# Substitutions in a minibinder against an HTH marR-type domain-containing protein

The target is an HTH marR-type domain-containing protein from Alphaproteobacteria.

Target sequence: MAPGVRHDEIFTLMHVLEEFRKLDPDLPIQYALSFLTLAQNEGMSMRELAERLGIAQSSASRNVAALSKWHSFGKPGLDLVQAEEDPRERRRKIISLTPKGHELIATLREMMQREPRNEPRRAKTA

Starting minibinder sequence: SEEEKKEFKELVDILQKAKETGDYSAINKETAEKFDKFLASDDEEITNIMWSFLSDDEFMKKVKKRLAQ

Modelled complex:
């Protein structure tokens, strides 16, 4: 990105969406929302994710599967998240990001920290 | 339901037997459809069991190989 080029919040959002499209050109928005929610709070259970997103647990499980290494018997996964046993409750699975998931979040955070649109300096001289 | 509980137990028996014996011949398209169904269950215990299989890399490699035949 060249110095002096203005990039507003919509431009940044478009590029964030392009990163998700690179993973899967037909990526459902629910998968992206699920991933971002998990990135903010690693260690959630499937139930907690569903509650946070306001969706059924069945939908949350499907979204997390699509983001995981294997997805399902018949489809490849994105390998962005992983399920692990909760060390305190063995009946409970908790969800965290994989190294690939952490790399994606790092890329997205960098995009959002680039020169945001600033208030015009002219407001003070006018 | 009672019917779904029976179906679930049958699925788990098939998958667990494959892990124990190394014989994946009972895993087919119908098995895959049932797996996807129960992975998306509203019952947390069922989904946790399904996720135990999905998180097993060696099991999943063999399942994917079997279904590609």
């Amino acid at each position: 990105m060249a110095p002096g080029v203005r990039h507003d919040e919509i431009f940044t959002l478009m590029h964030v969406l392009e990163e998700f499209r690179k993973l899967d050109p037909d990526l459902p928005i629910q998968y992206a929302l699920s991933f971002l929610t998990l990135a903010q709070n690693e260690g959630m259970s499937m139930r907690e994710l569903a509650e946070r997103l306001g969706i059924a647990q069945s939908s949350a499980s499907r979204n997390v599967a699509a983001l995981s290494k294997w997805h399902s018997f018949g489809k490849p996964g994105l390998d962005l998240v992983q399920a692990e046993e909760d060390p305190r409750e063995r009946r409970r699975k908790i969800i965290s990001l994989t190294p690939k998931g952490h790399e994606l979040i790092a890329t997205l955070r960098e995009m959002m920290q680039r020169e945001p649109r600033n208030e015009p300096r002219r407001a003070k001289t006018a | 339901s009672e019917e779904e509980k029976k179906e679930f137990k049958e699925l788990v028996d098939i998958l667990q037997k494959a892990k124990e014996t190394g014989d994946y011949s009972a895993i087919n398209k119908e098995t895959a459809e049932k797996f996807d169904k129960f992975l998306a269950s509203d019952d947390e215990e069922i989904t946790n069991i399904m996720w135990s299989f999905l998180s097993d890399d060696e099991f999943m490699k063999k399942v994917k190989k079997r279904l590609a035949q």

All structures, and all judgments of whether a change helps, harms or maintains binding, are computed rather than measured.

## S52D + S55N

S52 and S55, on binder helix 3, only graze target K93 and A83, respectively. Replacing them with aspartate and asparagine is predicted to boost binding. D52 forms a salt bridge with K93, and N55 reaches the A83 backbone with a hydrogen bond. Either interaction could explain the gain, and both substitutions are carried forward.

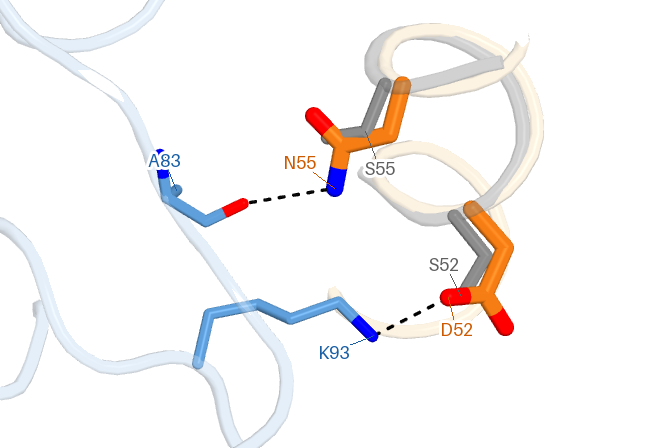
S52D + S55N beside target A83 and K93, with old side chains in gray, new ones in orange and target residues in blue. Each close-up shows one of several predicted models, with close polar atoms joined by dashes; the discussion ignores those that don't recur across predictions.

## T31I + F59V + K64M

T31 on binder helix 2 brushes target F73. On helix 4, F59 rests against the same ring, while K64 contacts target W70 and hydrogen-bonds to the backbone of W70, S72, F73 and K75. The variant ranks better and becomes the best design so far.

I31 now packs against F73, V59 has no stable target contact, and M64 lies against target W70, G74 and P76. Binder D36 also gains a hydrogen bond to the F73 backbone. Nonpolar packing around this target loop may outweigh the lost lysine bonds, although no single substitution can be credited.

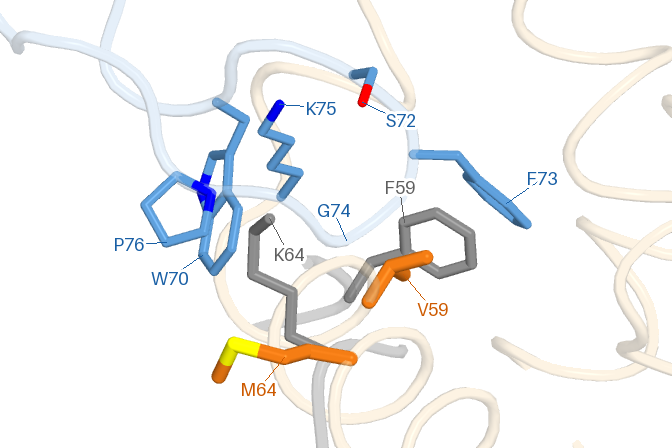
F59V + K64M with target W70 and S72 through P76.

## N48D + W51F + D52S

On binder helix 3, N48 contacts target R91 and K93, and D52 pairs with K93. W51 sits among target M46, V64, A65, S68, A83 and K93 and hydrogen-bonds to S61. This variant is a poorer predicted binder than the best design so far.

F51 keeps much of the nonpolar packing but lacks the indole nitrogen needed to bond to S61. D48 touches target R92 and K93 without hydrogen bonding, and S52 reduces the salt bridge to a hydrogen bond. These polar losses may together account for the decline.

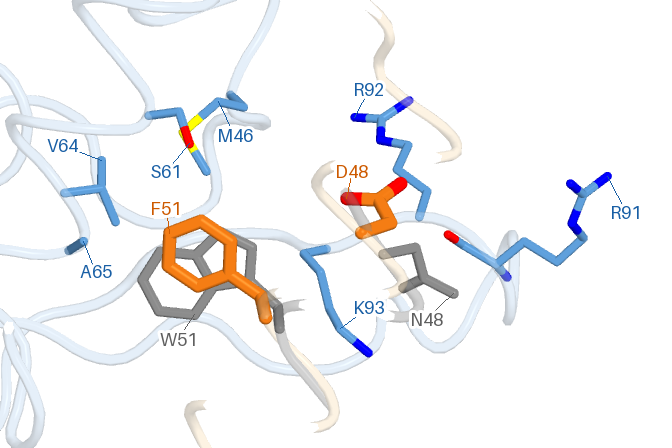
N48D + W51F among target M46, S61, V64, A65 and R91 through K93.

## T47N

T47, on binder helix 3, makes only glancing contact with target Q57. Asparagine here is superior by the score and joins the best design so far. N47 hydrogen-bonds to target S61, and binder V63 gains contact with target G74. The amide probably helps by reaching a polar partner that the shorter threonine misses.

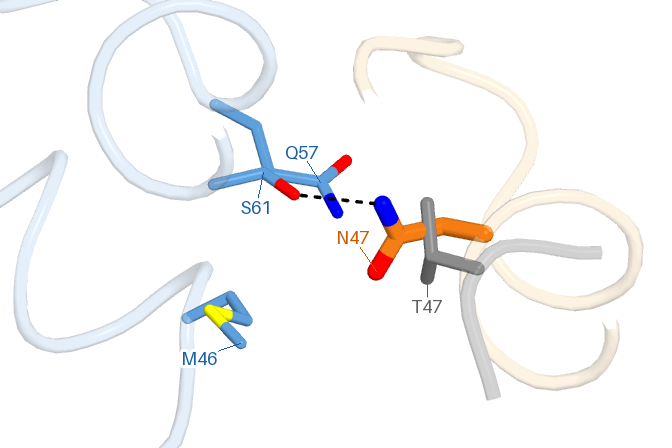
T47N near target M46, Q57 and S61.

## F35R + D52L

F35 on binder helix 2 lies against target F73, and D52 on helix 3 pairs with target K93. The double substitution ranks far worse. R35 still meets F73, but binder I27 and I31 lose it, and L52 only grazes target E85. Placing a charge in a nonpolar cluster and removing a salt bridge are both plausible costs.

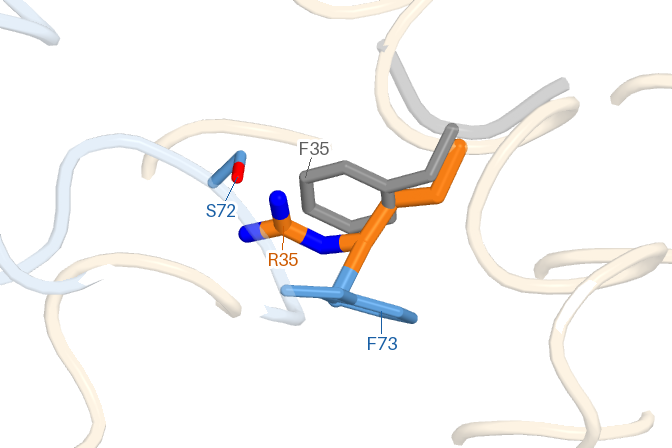
F35R beside target S72 and F73.

## F35Y + S41A + M60V

Binder F35 contacts target F73, loop residue S41 brushes target Q57, and M60 on helix 4 spans target W70 and F73. Together, the substitutions are predicted to diminish binding sharply. Each new residue keeps its predecessor's partners, yet F73 loses its contacts with binder I27, I31 and D36. Even modest changes of shape or polarity may unsettle the fit around this ring.

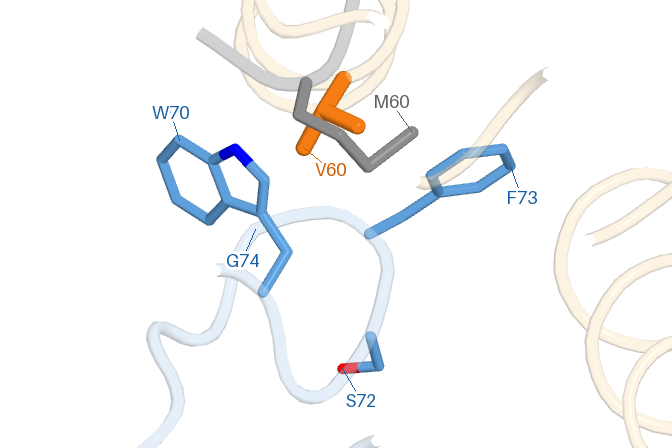
M60V with target W70, S72, F73 and G74.

## L39F + L54F + L67A

L39 on binder helix 2 makes a backbone hydrogen bond with target S61. L54 on helix 3 contacts target W70 and S72, and L67 on helix 4 skims target F73. The variant is far inferior by the score.

Both new phenylalanines reach target A65 and F54 retains W70, while A67 makes no lasting contact. Binder L15, I27 and I31 all lose F73, suggesting that the added bulk may shift the binder against the target loop.

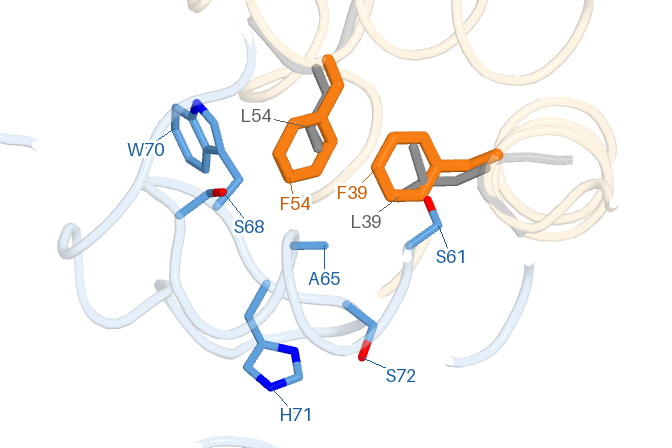
L39F + L54F near target S61, A65, S68 and W70 through S72.

## A40Y + K61Y

A40 on binder helix 2 sits against target S58, and K61 on helix 4 lies along target W70. With tyrosine at both positions, the design ranks worse. Y40 contacts target R62 instead, Y61 scarcely reaches W70, and binder N48 loses target R91 and K93. The rings appear to disturb more useful contacts than they supply.

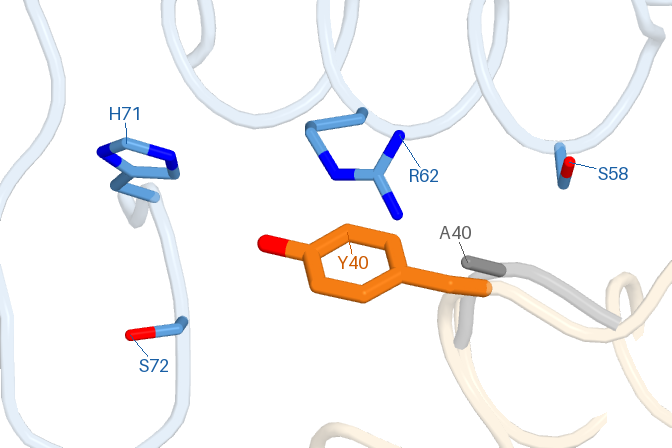
A40Y with target S58, R62, H71 and S72.

## D36Q + V63Y

D36 on binder helix 2 hydrogen-bonds to the backbone of target F73, while V63 on helix 4 touches target F73 and G74. Changing both gives a much poorer predicted binder. Q36 exchanges the hydrogen bond for contact with target S72, and Y63 keeps F73 but loses G74. The missing bond, crowding by tyrosine, or both could be responsible.

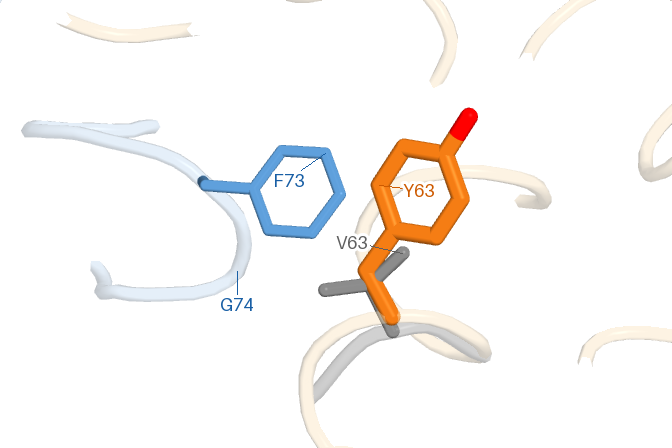
V63Y beside target F73 and G74.

## A32R + N55I

A32 on binder helix 2 contacts target F73, and N55 on helix 3 bonds to the backbone of target A83. Predicted binding is essentially unchanged, and the substitutions are not kept. R32 still contacts F73, whereas I55 only brushes target A83 and K93. The N55 hydrogen bond may therefore be dispensable, unless the arginine offsets its loss.

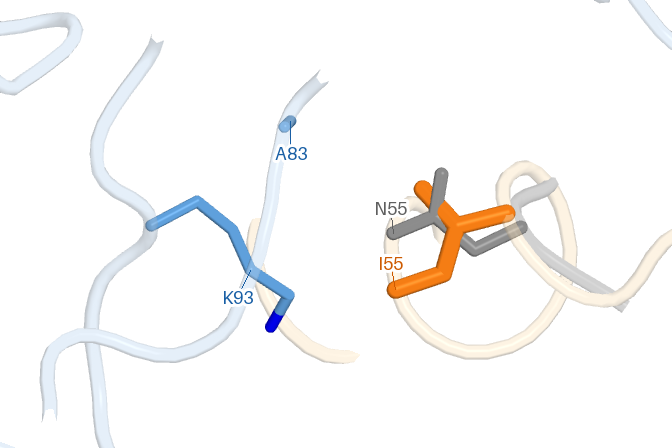
N55I near target A83 and K93.

## I31L + D36K + N48T

On binder helix 2, I31 packs against target F73 and D36 bonds to its backbone. N48 on helix 3 engages target R91 and K93. This variant ranks far worse than the best design so far. Its placement on the target is too uncertain for contacts to explain the result.

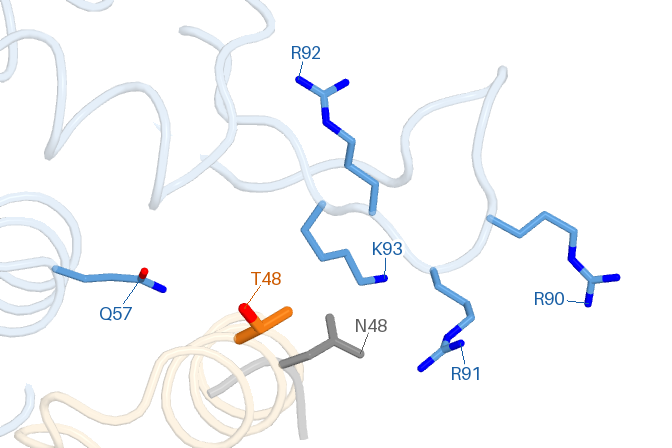
N48T with target Q57 and R90 through K93.

## V63L

V63 on binder helix 4 fits against target F73 and G74. Leucine is inferior by the score. L63 retains F73 but not G74, and binder M60 loses F73 as binder L67 gains it. The longer side chain probably rearranges packing that suits the compact valine.

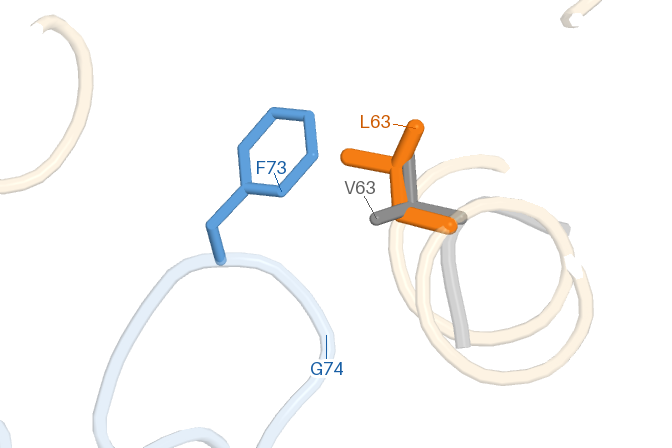
V63L next to target F73 and G74.

## F35M + E44V

Binder F35 rests against target F73, and E44 on helix 3 forms a salt bridge with target R47. The pair of substitutions is predicted to diminish binding greatly. V44 loses the bridge and only skims target Q57 and R91. M35 still touches F73, but that ring trades binder L15, I27 and I31 for M50, F53 and L54. Both this repacking and the lost charge pair may contribute.

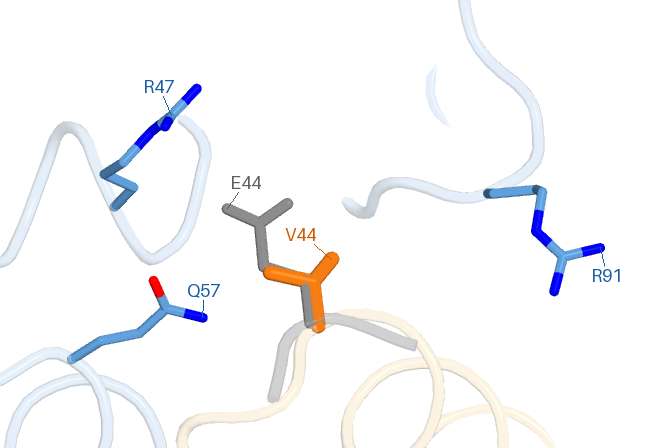
E44V near target R47, Q57 and R91.

## I31V + F35Q + M64Q

I31 and F35 on binder helix 2 contact target F73, while M64 on helix 4 covers target W70, G74 and P76. The result is a poorer predicted binder. V31 has no persistent target contact, Q35 keeps F73, and Q64 loses P76. Binder I27, A32 and D36 also give up their F73 interactions, consistent with smaller or more polar residues holding this loop less well.

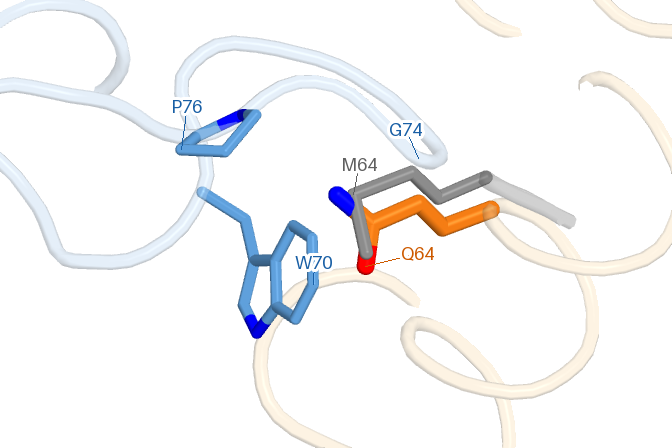
M64Q with target W70, G74 and P76.

## D57I

D57 on binder helix 4 forms a salt bridge with target K69 and a hydrogen bond with target W70. Isoleucine at this position alone ranks far worse. I57 makes no stable target contact, and nearby binder L54 and K61 lose target S72 and W70, respectively. The carboxylate likely anchors this end of the target loop in a way that a hydrocarbon side chain cannot.

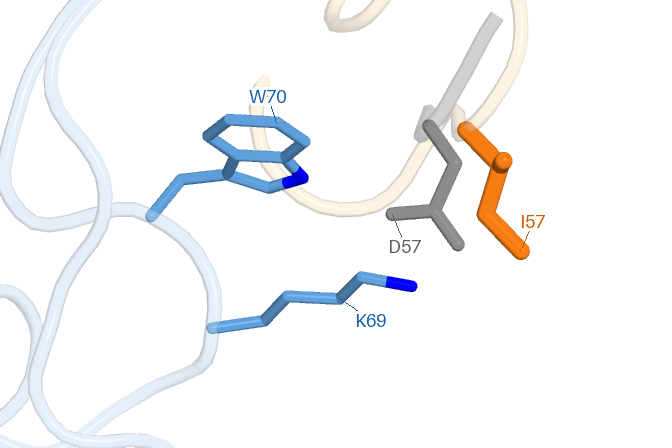
D57I beside target K69 and W70.

## A40L + N48D + K61M

Binder A40 (helix 2) touches target S58, N48 (helix 3) engages target R91 and K93, and K61 (helix 4) contacts target W70. By the score, the variant is far inferior. L40 shifts to target R62 and M61 retains W70, while D48 hardly reaches R91 or K93. An acid near these basic residues does not guarantee a salt bridge, although its share of the loss is not isolated.

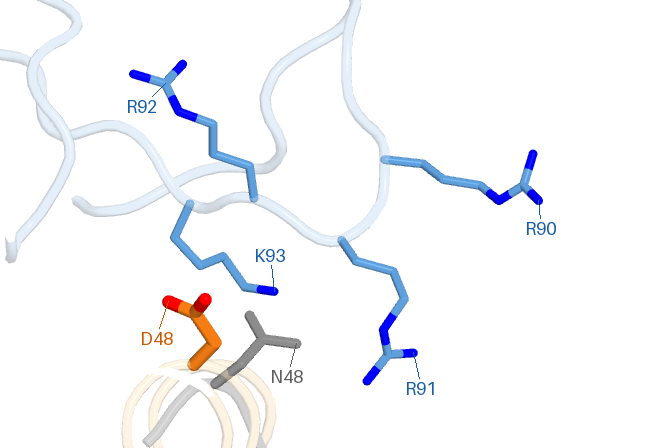
N48D among target R90, R91, R92 and K93.

## V63Y

Binder V63, which contacts target F73 and G74 from helix 4, now becomes tyrosine with D36 left intact. This single substitution makes a much poorer predicted binder. Y63 finds no consistent target contact, and binder L15, I27 and I31 lose F73. Together with the milder decline for leucine, this suggests that the position has little room for extra bulk.

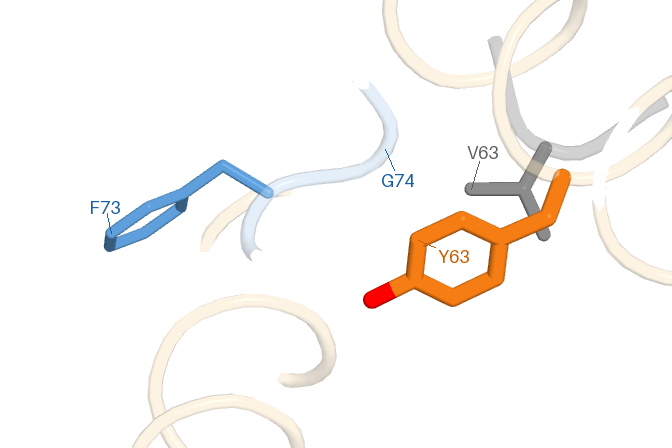
V63Y with target F73 and G74.

## D52H + L54I + L67G

On binder helix 3, D52 pairs with target K93 and L54 contacts target W70 and S72. L67 on helix 4 lightly touches target F73. The combination ranks far worse. H52 meets K93 without a salt bridge, I54 only grazes W70, and G67 remains marginal to the interface. Lost charge pairing and looser packing are likely contributors, and glycine may also destabilize its helix.

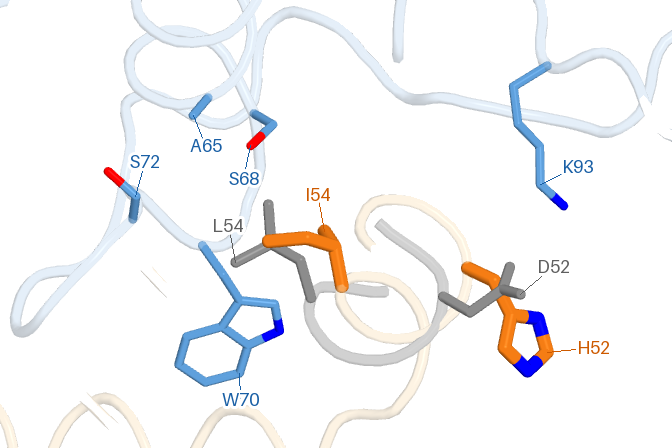
D52H + L54I near target A65, S68, W70, S72 and K93.

## T31I + T47N + S52D + S55N + F59V + K64M

The best design overall carries these six substitutions. It ranks far better than the starting design, and its interface is predicted with confidence.

Final sequence: SEEEKKEFKELVDILQKAKETGDYSAINKEIAEKFDKFLASDDEEINNIMWDFLNDDEVMKKVMKRLAQ

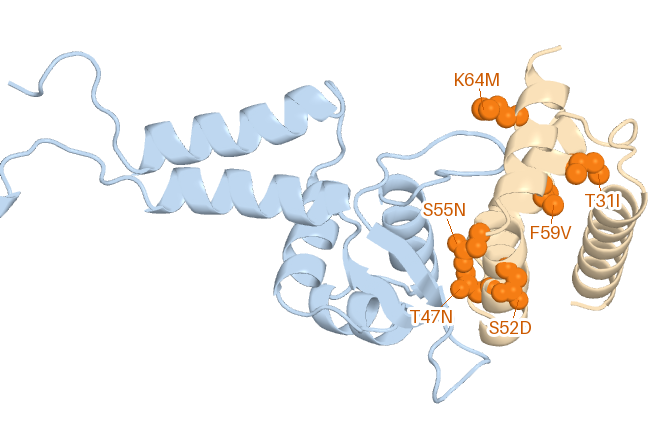
The final complex, with the target in pale blue, the binder in pale orange and side chains that differ from the start as orange spheres.

The predictions favor a close, nonpolar fit around the target loop bearing W70 and F73. Binder L15, I27, I31, A32, F35, M60 and V63 surround F73, while L54, M60, K61 and M64 lie against W70. Binder aspartates secure the same loop, with D36 bonding to the F73 backbone and D57 engaging target K69 and W70. Single substitutions support an acid at position 57 and a compact side chain at 63.

Along binder helix 3, the predictions favor tryptophan at 51, covering target M46, V64, A65 and A83, flanked by matched polar groups. Binder E44 and D52 pair with target R47 and K93, and asparagines at 47 and 48 hydrogen-bond to target S61 and K93. Of these, only N47 is tested in isolation. Binder N55 appears less essential.

The predictions disfavor extra bulk at binder position 63 and nonpolar replacements for the salt-bridging acids. Variants that replace F35, N48 or L54, or enlarge A40, also rank worse, though always with other substitutions present. The most common warning sign is the loss of contact between target F73 and binder L15, I27 or I31, even when new contacts appear elsewhere.